The target is a VOC domain-containing protein from Mucilaginibacter, and the sequence shown may be only one domain of it: MKIKHVTVFVSDMEEAVGFFTEKLGFSTPETIPIDKYNEVPIRINNADQYLNLVMDENKDGFKSRIILSTDDCLKDYHQLKTQGIDFKGQPQYLSSGLYAEFCDNYGNEYVLLEERDYTEV
The binder is a 78-residue minibinder, and this starting design serves as the first reference: NSSEAREKVEAFARKYADSFGDPDVLNLVANSLMAFAELAEIKEAFPREYKDLRGFLLRIGKRYGLYDEVLELIEELE

Here is the predicted structure of the unmutated complex.
């Protein structure tokens, strides 16, 4: 089995699409034949897996925590700060690698993770 | 000892603070150097973690033009 998508609940679809496409640099398909559930897929590059944005009127609903793998956490951290992302703290080195954490306007959490590498610099 | 290691890390952070530019990066480097000094004392029990943190410190040193300076400090701490 493999992950098809991860659901991300949002309370303003136009704002949410702007956040993922304009600030995070992700993409939407050209046509989305999803009218019944008010859903928008967000693709990260050409990956088969995606984030599925779902409209949810209940603002106290489920919140997702999404780990975003990156080749350069400090570069992405500074670039996203320039785009207005408010990080929950400074980058930290942990056993899994270098990470930094932020939220969207709907309470979903995102982690930039630069996984550790055994190669010396 | 740990007191001596702290003095070396604090002196390094003070000397090179402007080279890192961002206080968040300076704090990351200083905290990681202190963790390295502690980890180096028990590296036989945690060889993978030691190697990984050492490599991380050298990589971040290279990013800020301080590879040789970080390597020198690491060698004093280990």
């Amino acid at each position: 089995m493999k992950i098809k998508h991860v659901t991300v609940f949002v309370s303003d679809m136009e704002e949410a699409v702007g956040f993922f496409t304009e600030k995070l640099g992700f993409s939407t398909p050209e046509t989305i034949p999803i009218d019944k559930y008010n859903e928008v897929p967000i693709r990260i590059n050409n990956a088969d897996q995606y984030l599925n944005l779902v409209m949810d009127e209940n603002k106290d609903g489920f919140k997702s925590r999404i780990i975003l793998s990156t080749d350069d956490c400090l570069k992405d951290y500074h670039q996203l700060k320039t785009q207005g992302i408010d990080f929950k703290g400074q980058p930290q080195y942990l056993s899994s690698g270098l990470y930094a954490e932020f939220c969207d306007n709907y309470g979903n959490e995102y982690v930039l993770l630069e996984e550790r590498d055994y190669t010396e610099v | 000892n740990s007191s001596e290691a702290r003095e070396k890390v604090e002196a390094f952070a003070r000397k090179y603070a402007d080279s890192f530019g961002d206080p968040d990066v300076l704090n990351l480097v200083a905290n990681s150097l202190m963790a390295f000094a502690e980890l180096a004392e028990i590296k036989e029990a945690f060889p993978r973690e030691y190697k990984d943190l050492r490599g991380f410190l050298l990589r971040i040193g290279k990013r800020y033009g301080l590879y040789d300076e970080v390597l020198e400090l690491i060698e004093e701490l280990e």
The structures and the verdicts on binding are both computed, each verdict resting on a modelled complex and how its interface scores; nothing here is measured.

The first variant carries F56Y, in helix 3 of the binder. It is predicted to associate with the target less readily than the reference, so F56 stays. In the reference, F56 lies against Y93 and L98 of the target, an aromatic and an aliphatic side chain. With Y56, the model no longer settles on a placement it can trust, so there are no new contacts to read. The likely problem is the added hydroxyl, a polar group brought to a mostly greasy contact.

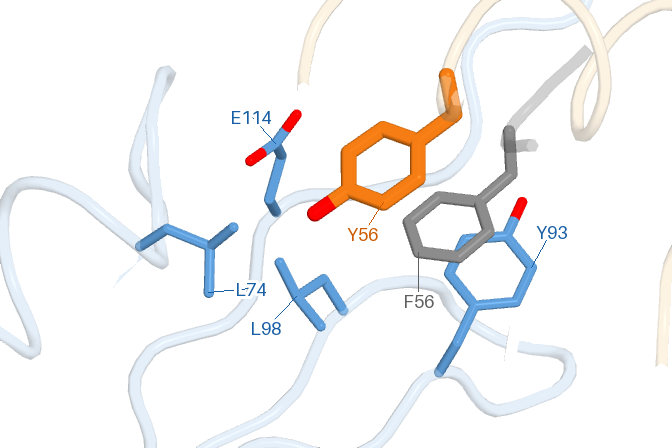
Close-up of F56Y, with the old side chain in gray, the new one in orange, and target residues L74, Y93, L98 and E114 in blue. Each close-up shows one of several predicted models, with close polar atoms joined by dashes; the text counts only contacts that most of the models share.

Next comes D22Q, in a loop of the binder. The substitution is likely, relative to the reference, to be detrimental to binding the target, and D22 is kept. D22 hydrogen-bonds to the target's H78, and the target's K81 is in the same region. Q22 can still form hydrogen bonds, but it has no charge, and its variant gives no reliable pose. A plausible reading is that this positively charged neighborhood favors an acid.

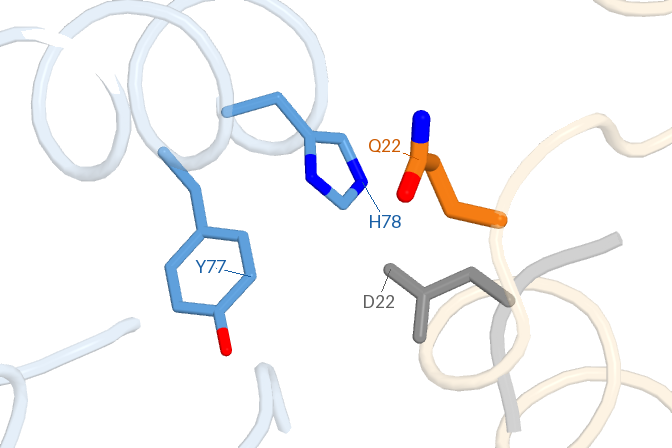
Close-up of D22Q, with the target's Y77 and H78 drawn beside the old and new side chains.

The third variant has Y67F, in helix 4 of the binder. As a variant of the reference, it is predicted to be an equally effective binder of the target, and the reference does not change. Y67 makes no lasting contact with the target, and neither does F67. Removing a hydroxyl that the target does not engage would be expected to matter little.

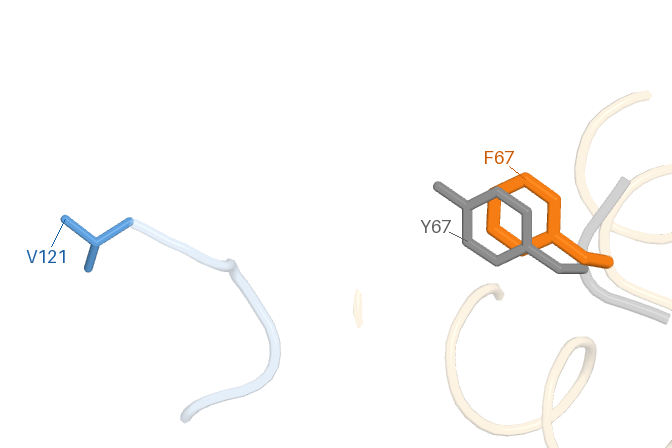
Close-up of Y67F, with V121 of the target drawn nearby.

L28N changes a helix 2 residue of the binder. Given this substitution, the variant is expected to fall short of the reference in binding the target, so L28 remains. L28 touches four target residues: P91, Q92, Y93 and L98. The N28 variant yields no dependable pose. Swapping an aliphatic side chain for a polar amide probably gives up hydrophobic contact, most obviously with P91 and L98.

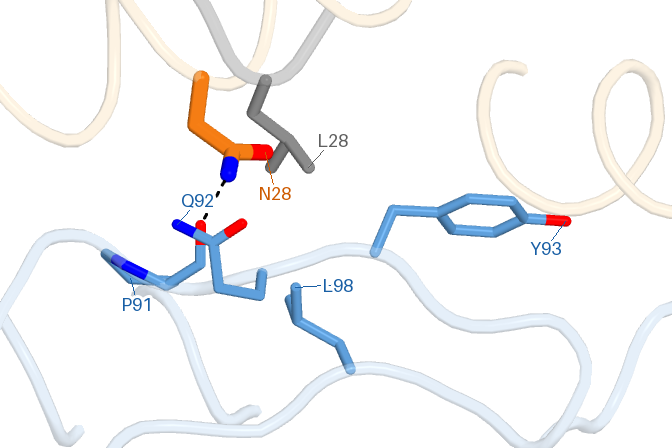
Close-up of L28N, with target residues P91, Q92, Y93 and L98 drawn.

F56A returns to the helix 3 position that faces Y93 and L98. The substitution seems to diminish predicted affinity, and F56 is retained. Alanine is nonpolar, as phenylalanine is, but it is far smaller and has no ring. The model again fails to commit to a pose. The inference is that nonpolar character alone is not enough here and that the side chain also needs bulk.

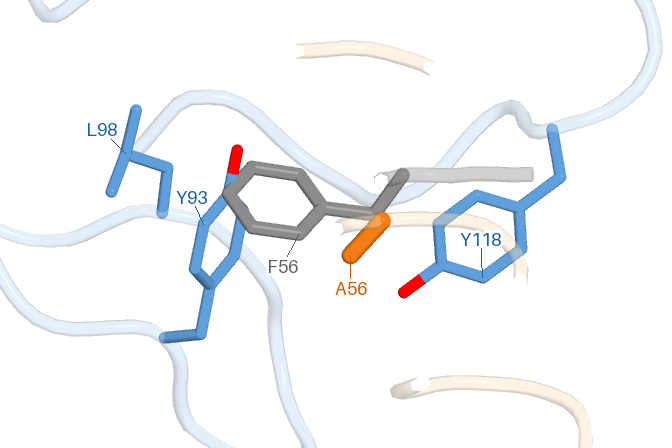
Close-up of F56A, with target residues Y93, L98 and Y118 drawn.

L28Y puts an aromatic residue at the helix 2 position. The variant is predicted to bind the target less tightly than the reference, which therefore stands. L28 rests against P91, Q92, Y93 and L98, whereas Y28 comes with no confident placement. Tyrosine is both larger than leucine and more polar, and either property could be the difficulty; this variant cannot separate them.

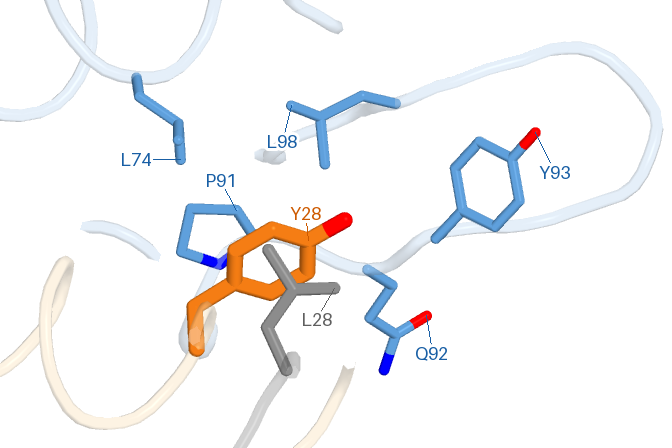
Close-up of L28Y, with target residues L74, P91, Q92, Y93 and L98 drawn.

N31D introduces a negative charge in helix 2 of the binder. This variant is predicted to associate with the target far more readily than the reference, so D31 is carried forward into a new reference. The local contacts do not explain so large a gain: both N31 and D31 only graze the target's Q90. The changes lie elsewhere. D22 now rests against H78, and V25 and L28 both reach L74, while L28 loses L98 and R63 loses L74. Perhaps the gain comes through this rearrangement, but the contacts do not show how D31 would cause it.

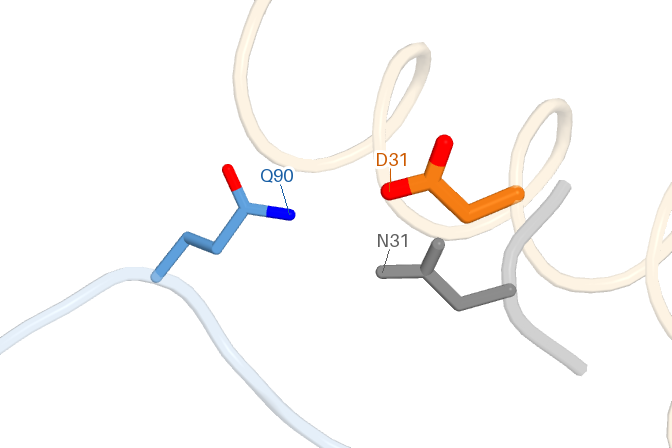
Close-up of N31D, with the target's Q90 drawn.

D52N, in helix 3, is tried on the reference that now holds D31. It is likely, relative to that reference, to be beneficial for binding the target, and by a plain margin, so N52 joins D31 in the new reference. D52 hydrogen-bonds to the target's Y93 and forms a salt bridge with R116. N52 loses the salt bridge but keeps the bond to Y93, adds hydrogen bonds to the backbone of S95 and Y118, and touches T119. Presumably a neutral amide suits these polar partners better than an acid does. The whole pose shifts, though, and R48 gains a salt bridge with D117, so the credit cannot be pinned on the new bonds alone.

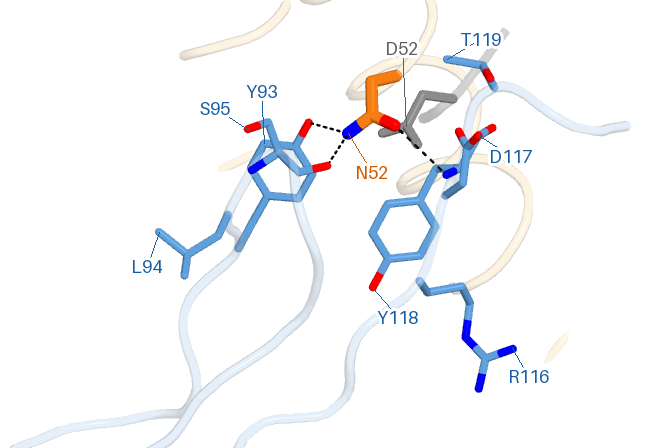
Close-up of D52N, with target residues Y93, L94, S95, R116, D117, Y118 and T119 drawn.

R48Q removes a positive charge from helix 3 of the binder. As a variant of the reference, it is predicted to be an equally effective binder of the target, and R48 stays. R48 forms a salt bridge with the target's D117 and lies against T119; Q48 keeps only a faint touch on T119. N52 also loses its hydrogen bonds to Y93 and to the backbone of Y118. Why these losses cost nothing is not clear from the contacts, though the salt bridge to D117 may contribute little.

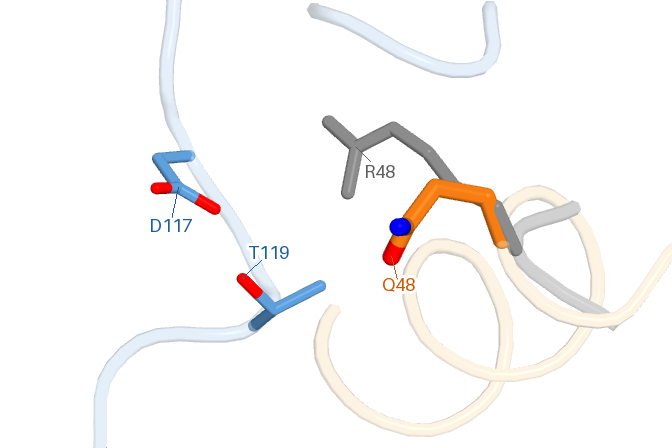
Close-up of R48Q, with the target's D117 and T119 drawn.

N52F tests a large aromatic at the position that now holds asparagine. Given this substitution, the variant is expected to fall far short of the reference in binding the target, and N52 is kept. F52 touches Y93, L94, S95, Y118 and T119, so it has no shortage of neighbors. What it lacks is any hydrogen bond, where N52 had bonded to Y93 and to the backbone of S95 and Y118. The likely cost is that those polar groups lose their partner.

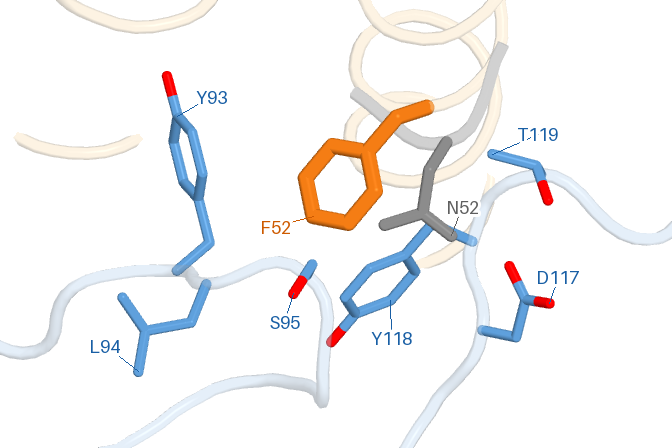
Close-up of N52F, with target residues Y93, L94, S95, D117, Y118 and T119 drawn.

L53Y alters the next residue along helix 3. The substitution seems to diminish predicted affinity, so L53 remains. L53 lies against the target's Y93 and hydrogen-bonds to it through its own backbone. Y53 uses its side chain instead, bonding to the backbone of Y93, and also touches S95. Meanwhile N52 loses its bond to Y93 and its contact with Y118, and D22 loses its contact with H78. A plausible inference is that the larger side chain disturbs its neighbors more than its new contacts repay.

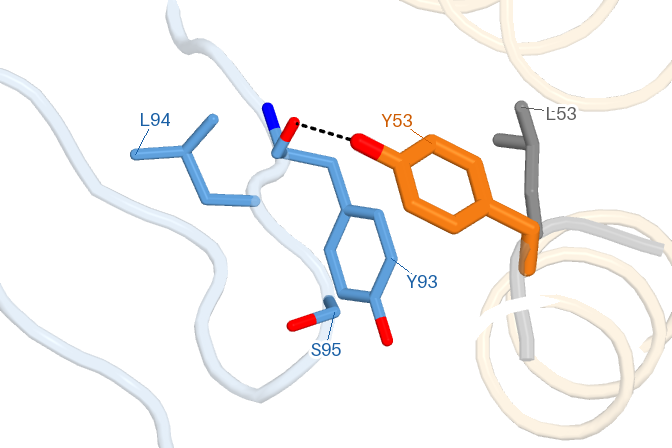
Close-up of L53Y, with target residues Y93, L94 and S95 drawn.

N52H offers a side chain that is larger than asparagine but still polar. This variant is predicted to bind the target less tightly than the reference, and N52 holds its place. H52 keeps hydrogen bonds to Y93 and to the backbone of S95, exchanges the backbone of Y118 for that of R116, and touches more residues than N52 does. The contact list therefore does not account for the loss. Size is one possible reason, since the ring is bulkier than the compact amide.

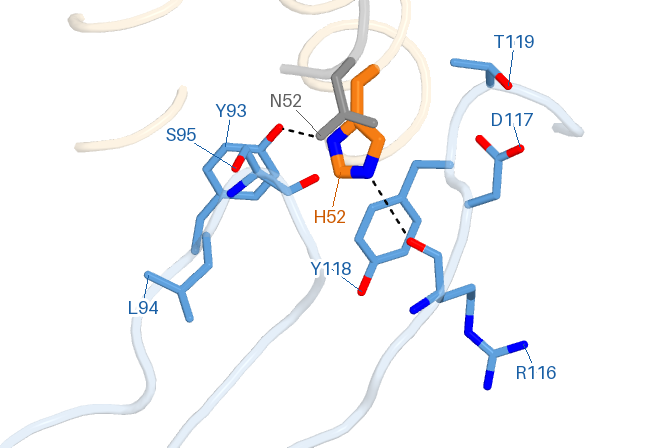
Close-up of N52H, with target residues Y93, L94, S95, R116, D117, Y118 and T119 drawn.

L28F places a nonpolar aromatic in helix 2. This variant is predicted to associate with the target less readily than the reference, so L28 stays. F28 keeps P91, Q92 and L98 and adds Q90 and Y93. Around it, D22 loses its contacts with H78 while gaining a salt bridge with K81, and D24 loses its hydrogen bond to Y77. The extra bulk may be paid for by the polar contacts nearby, because F28 itself loses nothing.

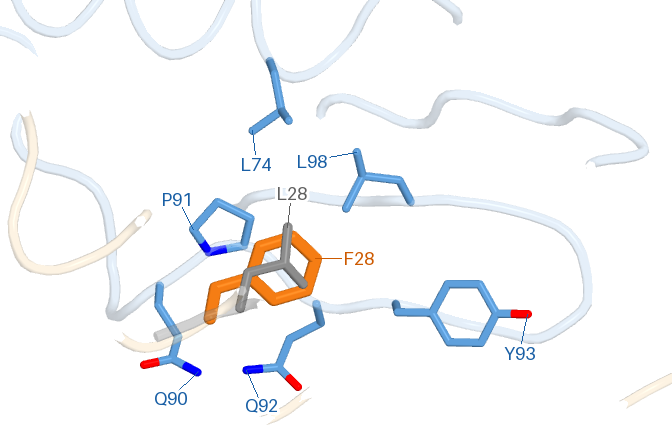
Close-up of L28F, with target residues L74, Q90, P91, Q92, Y93 and L98 drawn.

F56W enlarges the aromatic side chain in helix 3. It is likely, relative to the reference, to be strongly detrimental to binding the target, and F56 is kept. F56 now touches Y93, L98 and Y118, while W56 reaches only Y93 and Y118. N52 also loses its hydrogen bond to the backbone of S95, and R48 its contact with T119. Tryptophan is probably too large for this spot.

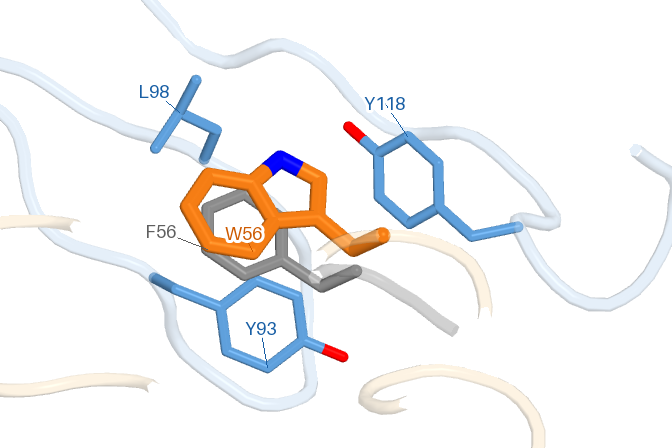
Close-up of F56W, with target residues Y93, L98 and Y118 drawn.

R63Y exchanges charge for an aromatic ring near the end of helix 3. As a variant of the reference, it is predicted to be an equally effective binder of the target, so R63 stays. R63 forms a salt bridge with the target's D72 and lies against L74. Y63 gives up the salt bridge, keeps L74 and adds H78. D22 turns from H78 to Y77 and K81, while D24 loses its bond to Y77. Gains and losses may simply offset each other.

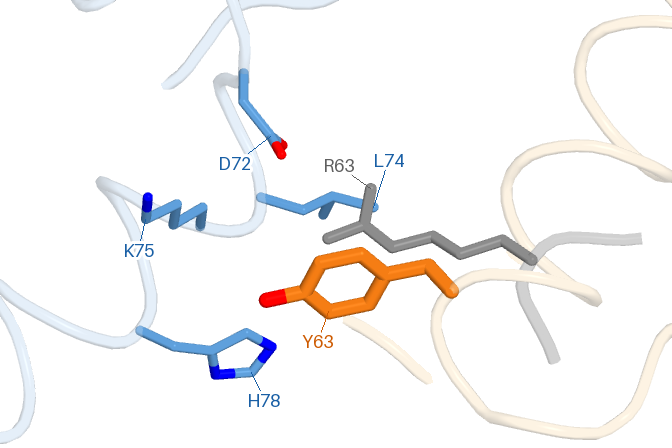
Close-up of R63Y, with target residues D72, L74, K75 and H78 drawn.

R59N removes a positive charge from the middle of helix 3. Given this substitution, the variant is expected to surpass the reference in binding the target, again by a plain margin, and N59 is carried forward. R59 touches Y118 but sits close to the target's R116, which has the same charge. N59 keeps Y118 without that clash of charges, and relief from repulsion is the likely benefit. Elsewhere, D22 gains a salt bridge with K81, V25 reaches L74 and N27 bonds to Q90, while L28 loses Q92 and L98 and R48 loses D117.

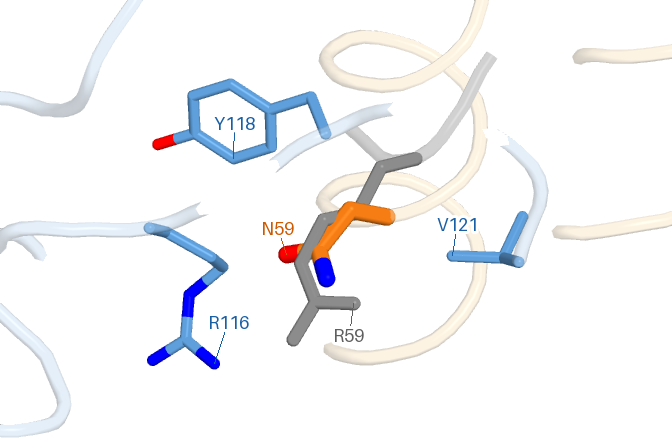
Close-up of R59N, with target residues R116, Y118 and V121 drawn.

The overall best design is the starting binder with N31D, D52N and R59N together, and it is predicted to bind far better than the start: NSSEAREKVEAFARKYADSFGDPDVLNLVADSLMAFAELAEIKEAFPREYKNLRGFLLNIGKRYGLYDEVLELIEELE

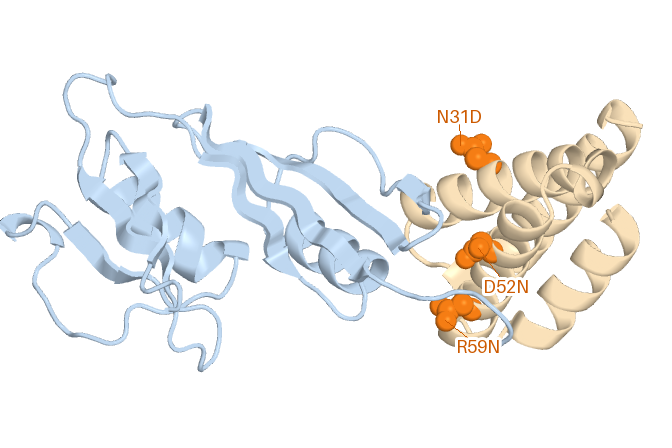
The whole complex of the final design, with the target in pale blue, the binder in pale orange, and the side chains that differ from the start as orange spheres.

What does this target want from a binder? Around Y77, H78 and K81, the predictions favor acids. D22 and D24 supply them in the final model, although only D22 was tested, and only by losing its charge. Near L74, P91 and L98, position 28 favors leucine: the polar N28 and the larger Y28 and F28 are all predicted to be worse. V25 and I60 also meet L74, but neither was varied.

Against Y93, L98 and Y118, position 56 favors phenylalanine, with alanine apparently too small, tryptophan too large and tyrosine too polar. L53, beside Y93, is preferred to a tyrosine. Position 52 favors a compact, neutral side chain that can hydrogen-bond to the strand and loop around S95 and Y118; an acid, a histidine and especially a phenylalanine all fare worse in the predictions.

Near R116, avoid adding positive charge at position 59, where N59 is preferred to arginine. Positions 48, 63 and 67 tolerate the single changes tried, so a salt bridge to D117 or D72 looks dispensable in those settings. D31 is worth keeping for its large predicted gain, but its contacts leave the reason open, so it is a weaker basis for a general rule.